The target is adenylyl-sulfate kinase from a Cytophagales bacterium.

Target sequence: MILWIAGQSKSGKTTLAKEFIKRIPDAVHLDGDRMRDTINKDLGLSQSDREENCWRIARLASELESQGKDVIVSVIAPYRELRWDIKRTIDCNFIILQGGMEHPDYPFEYDECACHSSSRNCAN

Starting nanobody, numbered sequentially along its chain: DVQLQESGGGLVQAGGSLRLSCAASGSTSSILFMGWWRQAPGKEREFVARILFGILTELADSVKGRFTISIDSAENTLALQMNRLKPEDTAVYYCFALTRNEYWGQGTQVTVSS

Computed backbone of the complex, before any changes:
């Protein structure tokens, strides 16, 4: 299972991720800030770099799941089309948190309707 | 495995109230969250409400102030209290539970007449 907690900075993504990890033994937590400090250190804040950051994390989550791991992702993932493309590709569940701090350069695009008929129902 | 059974749907006049229930059975201790989705004729299934860890509630903007979600942990029963119902609330309402897998109920019809 891959569970992706998305939302604005300071919306509580990491806090919610920690609650899920307490309840899912041996879950792997992929945190966006920690990934940018480590394996994604080369990426900046442009839209293309944000999309690349999300795709690297999505591919890593998929590989970990293929090895029998449950994966909890806490990444902003602000672009609606990006979240939809990820969901179609790796079969993950999105939880989109409201609130937090909006950034003018990458405002969060909330889902306006049901998801685009992927292999899973839209959770948000 | 988790089994979900919805009840409480029916026909109600606009401005009326209904209470939906969803009884969960099987491996219920593994449930991470439960919720309600709905599907109107000719539309995609849409989020209505969910409750995480039995305490954190989220509602869709279209139902805030009218709908309330709660869970009776002793009976593993999810409830949706629907007040001030509108014709636009007419849909099949599905109970949902997430464990390592997704589980859906069979749905219960809610029809709001004008």
């Amino acid at each position: 299972m891959i569970l992706w907690i998305a939302g604005q900075s300071k919306s509580g993504k990491t806090t919610l991720a920690k609650e899920f990890i307490k309840r899912i033994p041996d879950a792997v937590h992929l945190d966006g800030d920690r990934m940018r400090d480590t394996i994604n250190k080369d990426l900046g804040l442009s839209q293309s770099d944000r999309e690349e950051n999300c795709w690297r994390i999505a591919r890593l989550a998929s590989e970990l799941e293929s090895q029998g791991k449950d994966v909890i992702v806490s990444v902003i993932a602000p672009y609606r089309e990006l979240r939809w493309d990820i969901k179609r590709t790796i079969d993950c569940n999105f939880i989109i948190l409201q609130g937090g701090m909006e950034h003018p350069d990458y405002p969060f695009e909330y889902d306006e309707c049901a998801c685009h008929s992927s292999s899973r129902n839209c959770a948000n | 495995d988790v089994q979900l059974q919805e009840s409480g749907g029916g026909l109600v006049q606009a401005g009326g109230s209904l209470r939906l229930s969803c009884a969960a059975s099987g491996s219920t201790s593994s449930i991470l969250f439960m919720g309600w989705w709905r599907q109107a004729p000719g539309k995609e299934r849409e989020f209505v409400a969910r409750i995480l860890f039995g305490i954190l509630t989220e509602l869709a903007d279209s139902v805030k102030g009218r709908f309330t979600i709660s869970i009776d942990s002793a009976e593993n029963t999810l409830a949706l209290q629907m007040n001030r119902l509108k014709p636009e609330d007419t849909a099949v309402y599905y109970c949902f539970a997430l464990t390592r897998n997704e589980y859906w109920g069979q749905g219960t019809q809610v029809t709001v007449s004008s």

Every structure and binding effect described here is computed rather than measured.

Do the binder replacements Leu52Ile and Gly54Asp together improve or worsen predicted binding?

Result: They improve it. In CDR2, Ile52 keeps leucine's contacts with target Leu16 and Phe20 and adds Ile95. Asp54 forms a salt bridge with target Arg23, where glycine had no stable contact. Either could account for the gain, and this variant becomes the parent sequence.

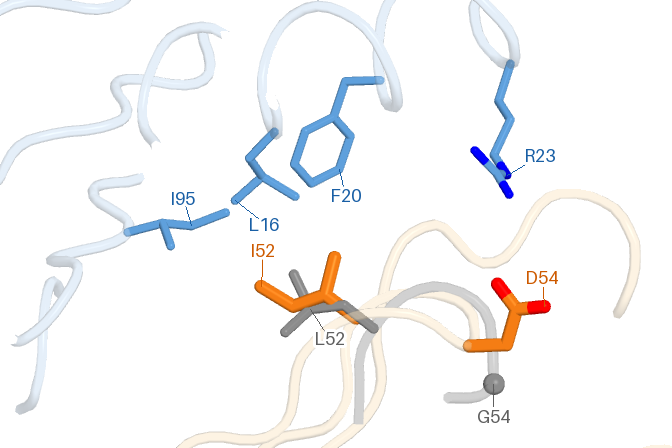
Leu52Ile and Gly54Asp near target Leu16, Phe20, Arg23 and Ile95, with old side chains gray, new ones orange and target residues blue. Throughout, dashed lines are the polar contacts of just the one model drawn; a bond that most other predictions lack is treated as absent in the text.

Is Thr99Ser predicted to strengthen or weaken binding?

Result: It is predicted to strengthen it greatly. Thr99 in CDR3 only grazes target Met1, and serine grazes Met1 and Ile24. However, the binder repositions: its Leu98 meets target Leu3, and its Arg100 gains target Ile24 and a salt bridge with Asp26. Losing a methyl group may let the loop settle better. Ser99 is carried forward.

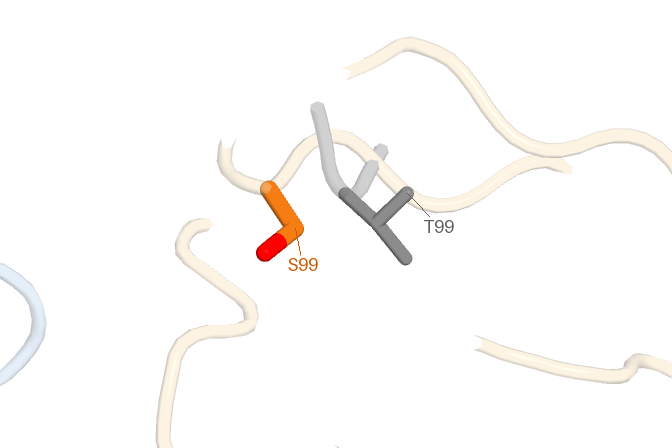
Close-up of Thr99Ser.

Would the variant with Thr28Asn, Ile52Leu and Phe53Asp be expected to bind less well than the parent sequence?

Result: Yes, much weaker binding is predicted. Binder position 28 makes no lasting contact either way. Leu52 trades target Ile95 for Arg23, while Asp53 pairs with Arg23 but gives up packing against target Phe20. The added charge may be poor compensation for lost hydrophobic contact.

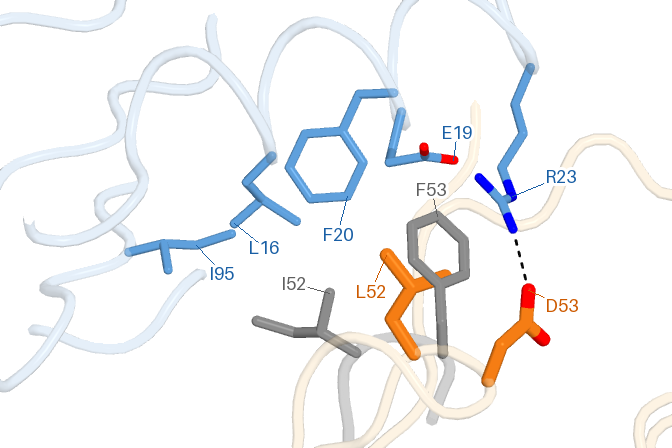
Ile52Leu and Phe53Asp near target Phe20, Arg23 and Ile95.

Would you keep the Phe33Gln variant or drop it?

Result: Drop it; predicted binding suffers. Phe33 in CDR1 rests against target Ile95, which polar glutamine only brushes. The binder moves, and its Arg50 switches its backbone hydrogen bond from target Phe94 to Ile96. The ring probably helps seat the binder on this strand.

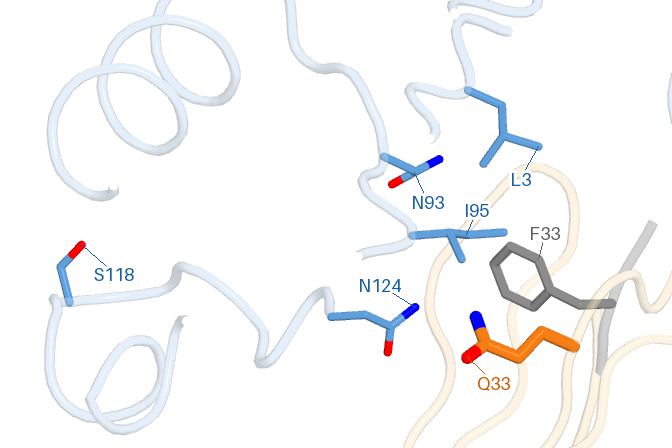
Phe33Gln near target Leu3, Asn93 and Ile95.

What do Phe33Leu, Phe53His and Arg100Pro do to predicted affinity?

Result: They lower it sharply, leaving no reliable model of the complex. The original side chains contact target Ile95, Phe20 and Arg23, and Arg100 bridges target Asp26 and Asp70, which proline cannot do. No single replacement can be blamed.

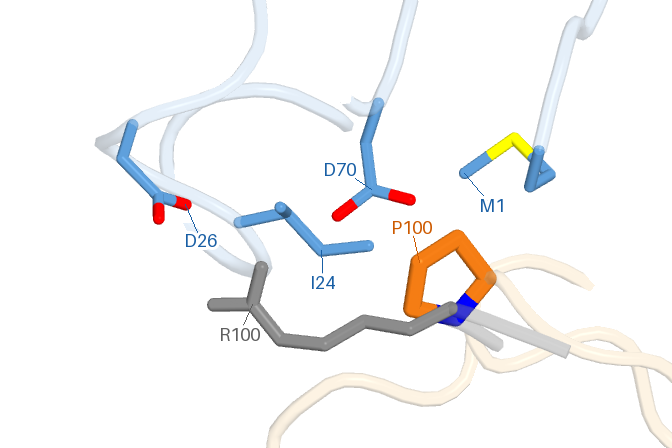
Arg100Pro overlaid on the parent's pose, near target Ile24, Asp26 and Asp70.

Is the variant with Ser30Pro, Phe53Met and Leu56Phe a predicted upgrade or downgrade?

Result: A large downgrade. Pro30 loses serine's light touch on target Arg23 and Ile24. Met53 adds target Leu16 and Glu19, and Phe56 leaves the vicinity of Ile95 and Leu97 for Gly12 and Leu16. These gains may come at the expense of CDR3, which loses packing on target Leu3 and Ile24 as the binder shifts.

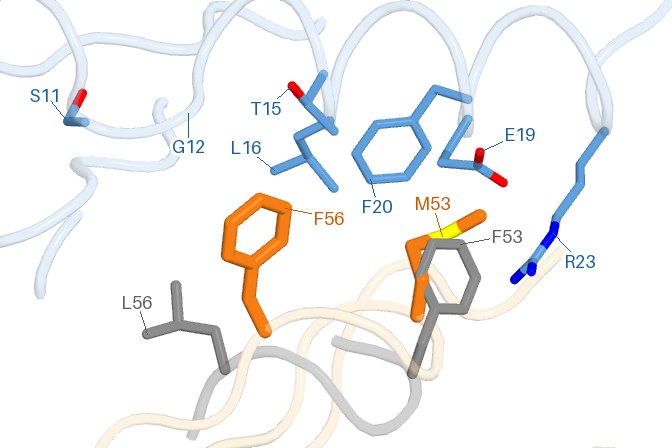
Phe53Met and Leu56Phe near target Gly12, Leu16, Glu19 and Phe20.

Can you tell whether Arg100Leu with Glu102Asp improves or worsens predicted binding?

Result: The pair worsens it greatly. Leucine cannot reproduce Arg100's salt bridges with target Asp26 and Asp70. The shorter Asp102 loses glutamate's hydrogen bond to target Asn93 and its salt bridge with Arg120. Stripping CDR3 of these polar links is the likely cost.

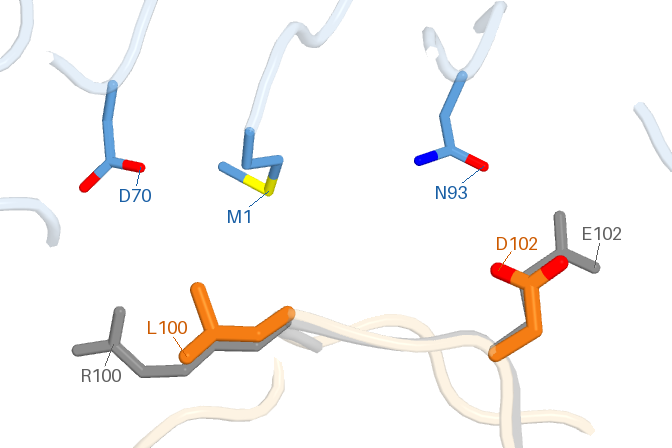
Arg100Leu and Glu102Asp near target Met1, Asp70 and Asn93, with the parent overlaid on the new pose.

Is Phe53Leu predicted to strengthen or weaken binding?

Result: It is predicted to strengthen it. Leucine retains the ring's contacts with target Phe20 and Arg23 and adds Glu19. A compact hydrophobic side chain seems to fit this helix face better. Leu53 joins the parent sequence.

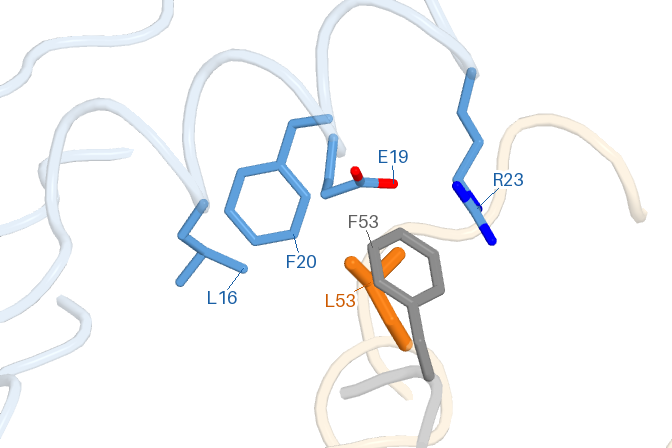
Phe53Leu near target Leu16, Glu19, Phe20 and Arg23.

Would the Leu59Tyr variant be expected to bind less well than the parent sequence?

Result: No, comparable binding is predicted. Both side chains merely skim target Ala114, so the larger ring apparently finds little to use. The parent keeps Leu59.

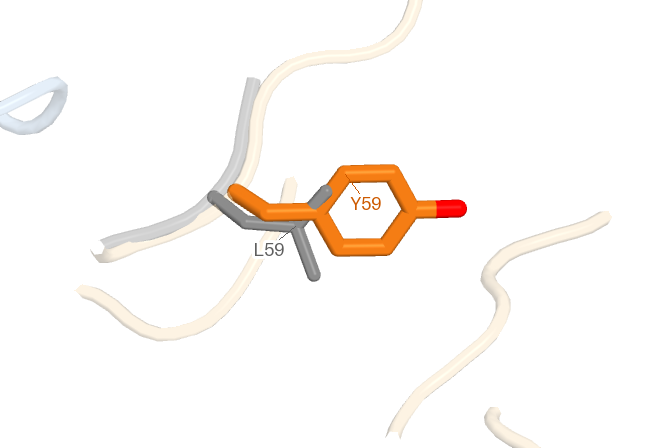
Close-up of Leu59Tyr.

Would you keep or drop the variant with Ser30Arg, Leu56Arg and Glu102Lys?

Result: Drop it; predicted binding suffers badly. Arg30 exchanges serine's hydrogen bond to the target Arg23 backbone for salt bridges with Asp26 and Asp70. Arg56 lies against target Leu97, and Lys102 leaves target Asn93 to pair with Asp91. Despite these new links, the binder loses packing on target Leu3 and Leu16, which may outweigh them.

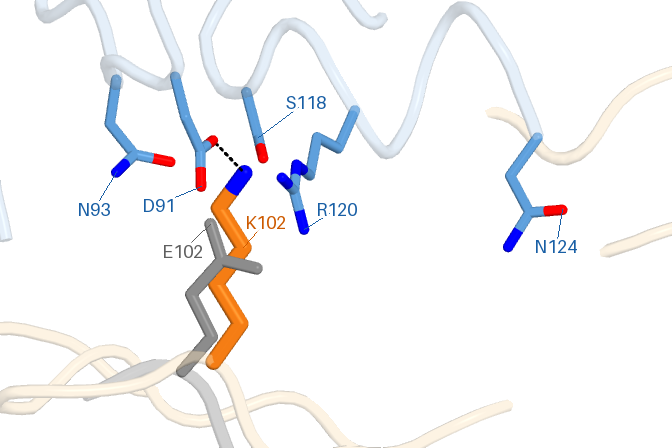
Glu102Lys near target Asp91, Asn93 and Arg120.

What do Phe33Tyr, Arg100Leu and Glu102Asp do to predicted affinity?

Result: They lower it steeply, and the binder cannot be placed with confidence. The two CDR3 replacements have already fared badly together, losing the links to target Asp26, Asp70 and Asn93. This variant therefore says little about tyrosine beside target Ile95.

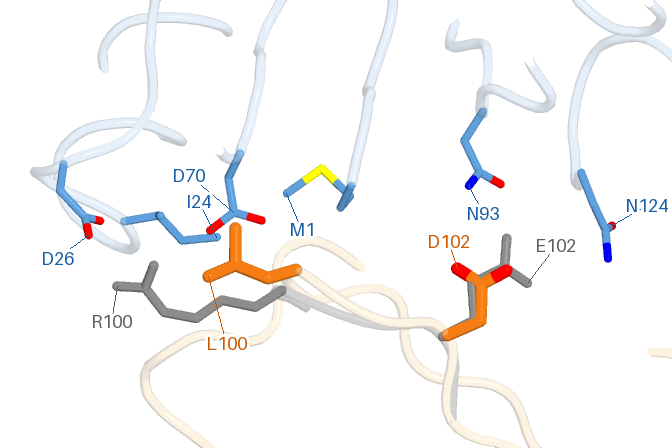
Arg100Leu and Glu102Asp overlaid on the parent's pose, near target Asp26, Asp70 and Asn93.

Is Ser30Arg alone a predicted upgrade or downgrade?

Result: A downgrade. Serine's hydrogen bond to the target Arg23 backbone disappears, and arginine only skims Arg23, Ile24 and Pro25. Binder Leu32 and Ile52 again lose target Leu3 and Leu16, respectively, suggesting that Arg30 contributed to the earlier triple replacement's decline.

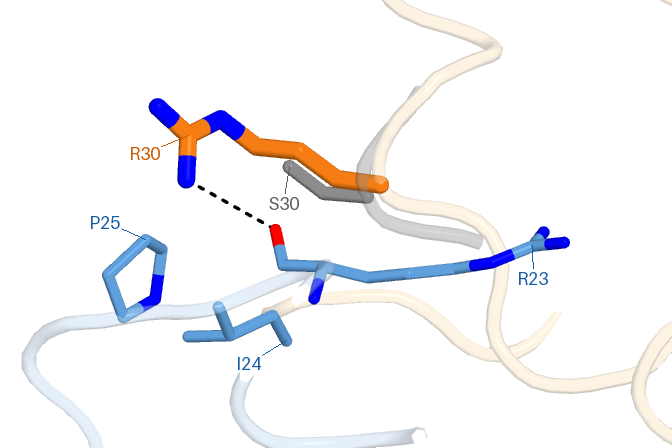
Ser30Arg near target Arg23, Ile24 and Pro25.

Does Leu53Trp improve or worsen predicted binding?

Result: It worsens it greatly. Tryptophan still meets target Phe20 and Arg23 but loses Glu19. The binder shifts, breaking its Arg50 hydrogen bond to the target Phe94 backbone. The double ring is probably too bulky here.

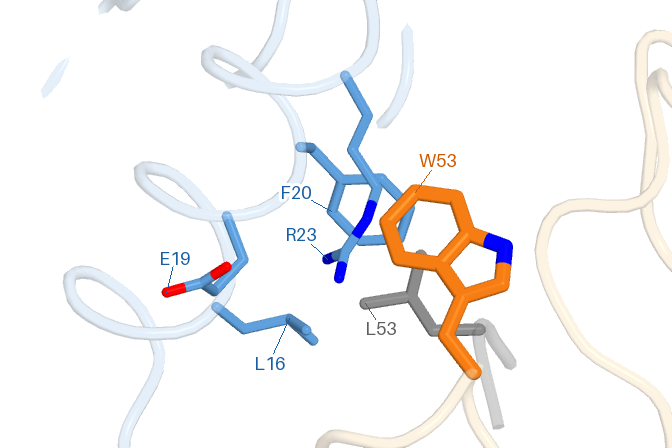
Leu53Trp near target Glu19, Phe20 and Arg23.

Is the variant with Ile55Arg, Leu56Arg and Glu102Lys predicted to strengthen or weaken binding?

Result: It is predicted to strengthen it. Arg55 and Arg56 only brush target Glu19 and Leu97, respectively. Lys102 trades the hydrogen bond to target Asn93 for both a salt bridge and a backbone hydrogen bond with Asp91. The binder resettles, bringing its Phe33 against target Asn93 and its Phe47 and Arg50 to Asn124.

Lysine's charge suits Asp91, but its own contribution is not isolated, and the same Arg56 and Lys102 fared badly alongside Arg30. All three replacements are carried forward.

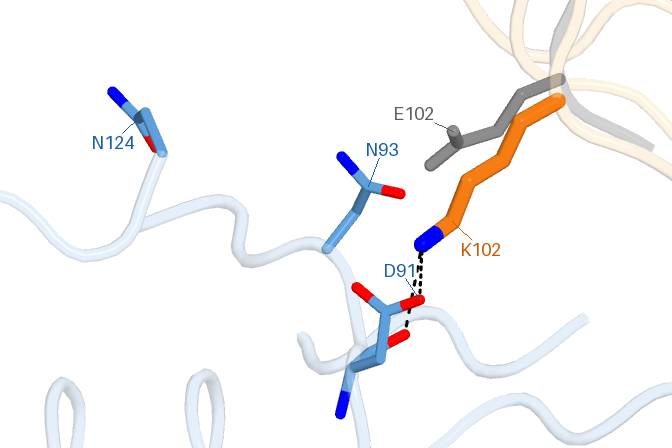
Glu102Lys near target Asp91, Asn93 and Asn124.

Would the variant with Ile52Val and Leu53His be expected to bind less well than the parent sequence?

Result: Yes, far weaker binding is predicted, with no dependable pose. The parent's two side chains cover target Phe20 and reach Ile95, Glu19 and Arg23. Shortening one and making the other polar plausibly undermines this hydrophobic patch.

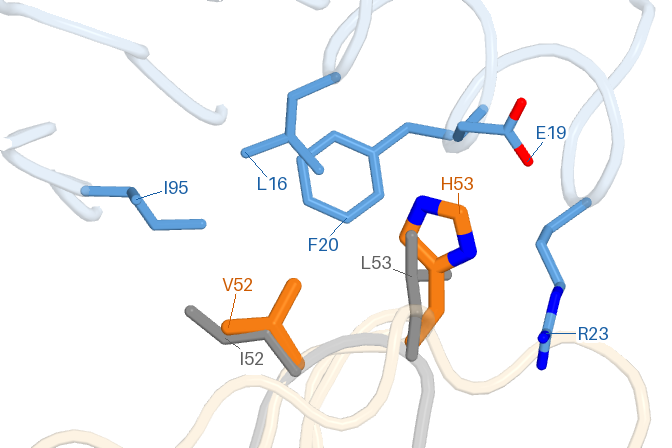
Ile52Val and Leu53His overlaid on the parent's pose, near target Glu19, Phe20, Arg23 and Ile95.

Would you keep or drop the variant with Phe33Met, Leu53Gly and Ser99Ala?

Result: Drop it; predicted binding falls. Met33 loses the ring's contacts with target Asn93 and Ile95. Gly53 hydrogen-bonds to target Arg23 through its backbone but has no side chain to cover Phe20. Ala99, like serine, hardly contacts the target. The lost packing is the likeliest explanation.

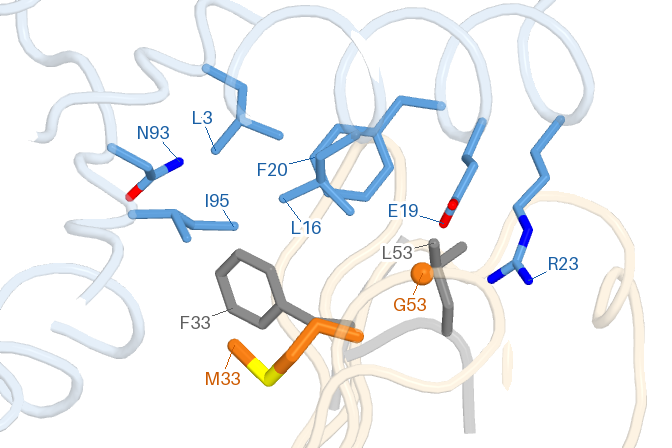
Phe33Met and Leu53Gly near target Phe20, Arg23, Asn93 and Ile95.

What do Ile31Gly and Lys102Pro do to predicted affinity?

Result: They lower it substantially. Gly31 gains a backbone hydrogen bond to target Arg23, which isoleucine only grazed, but Pro102 forfeits both links to target Asp91. The binder shifts, and its framework Phe47 leaves target Cys113 and Asn124. Lost charge pairing and altered loop flexibility could both contribute.

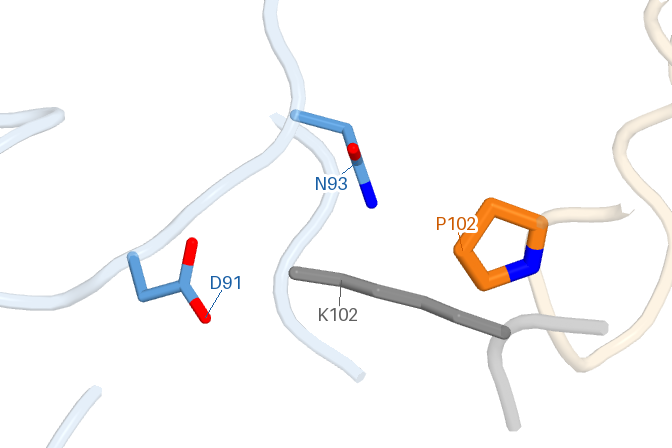
Lys102Pro near target Asp91 and Asn93.

Is the variant with Ser29Ala and Leu32Asp a predicted upgrade or downgrade?

Result: A severe downgrade, with no convincing binding arrangement. Binder Ser29 scarcely reaches target Arg23, whereas Leu32 nestles among target Met1, Phe20, Arg23 and Ile24. Putting a charge into this largely hydrophobic site is the more probable cause.

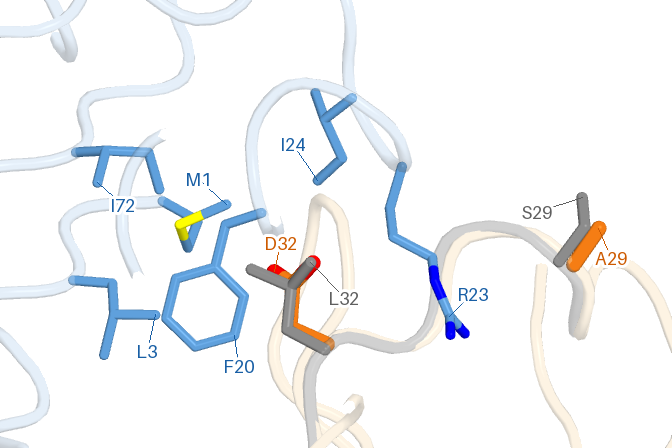
Ser29Ala and Leu32Asp overlaid on the parent's pose, near target Met1, Phe20, Arg23 and Ile24.

Can you tell whether Arg50Thr improves or worsens predicted binding?

Result: It worsens it greatly. Arg50 in CDR2 lies along target Ile95 and hydrogen-bonds to Asn124 and the Phe94 backbone. Threonine, apparently too short, keeps none of this. The binder moves, and its Phe33 and Lys102 also lose contacts.

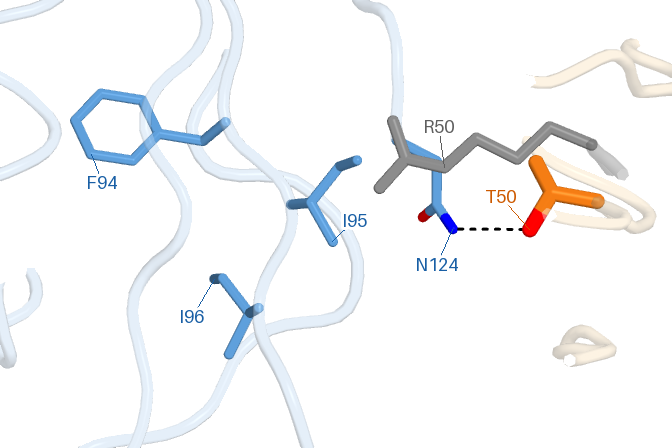
Arg50Thr near target Phe94, Ile95 and Asn124.

The best design overall carries Leu52Ile, Phe53Leu, Gly54Asp, Ile55Arg, Leu56Arg, Thr99Ser and Glu102Lys. It is predicted to bind far better than the starting nanobody, with a confidently modelled interface.

Final sequence: DVQLQESGGGLVQAGGSLRLSCAASGSTSSILFMGWWRQAPGKEREFVARIILDRRTELADSVKGRFTISIDSAENTLALQMNRLKPEDTAVYYCFALSRNKYWGQGTQVTVSS

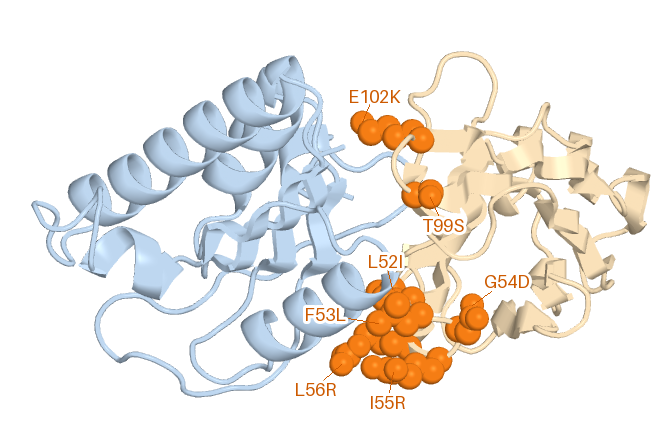
The final complex, with the target pale blue, the binder pale orange and side chains that differ from the start as orange spheres.

The predictions favor a hydrophobic center that covers target Phe20, Ile24 and Ile95, supplied by binder Leu32, Phe33, Ile52 and Leu53. At position 53, leucine does better than either phenylalanine or tryptophan. In CDR3, serine is preferred to threonine at 99, beside Leu98, which packs against target Met1, Leu3 and Asn93.

Around this center, the favored design uses long, positively charged side chains: Arg50 for the target's Phe94 backbone and Asn124, Arg100 for target Asp26 and Asp70, and Lys102 for target Asp91. Framework residues, including Glu46 and Phe47, extend the interface to the target's C-terminal region.

The predictions argue against glutamine at binder position 33, tryptophan at 53, arginine at 30 and threonine at 50. Less certainly, since they appear only in combinations, they disfavor polar residues at 32 or 53 and the loss of Arg100. A new salt bridge is not enough in itself, as several variants gain one while losing packing and are predicted to bind less well.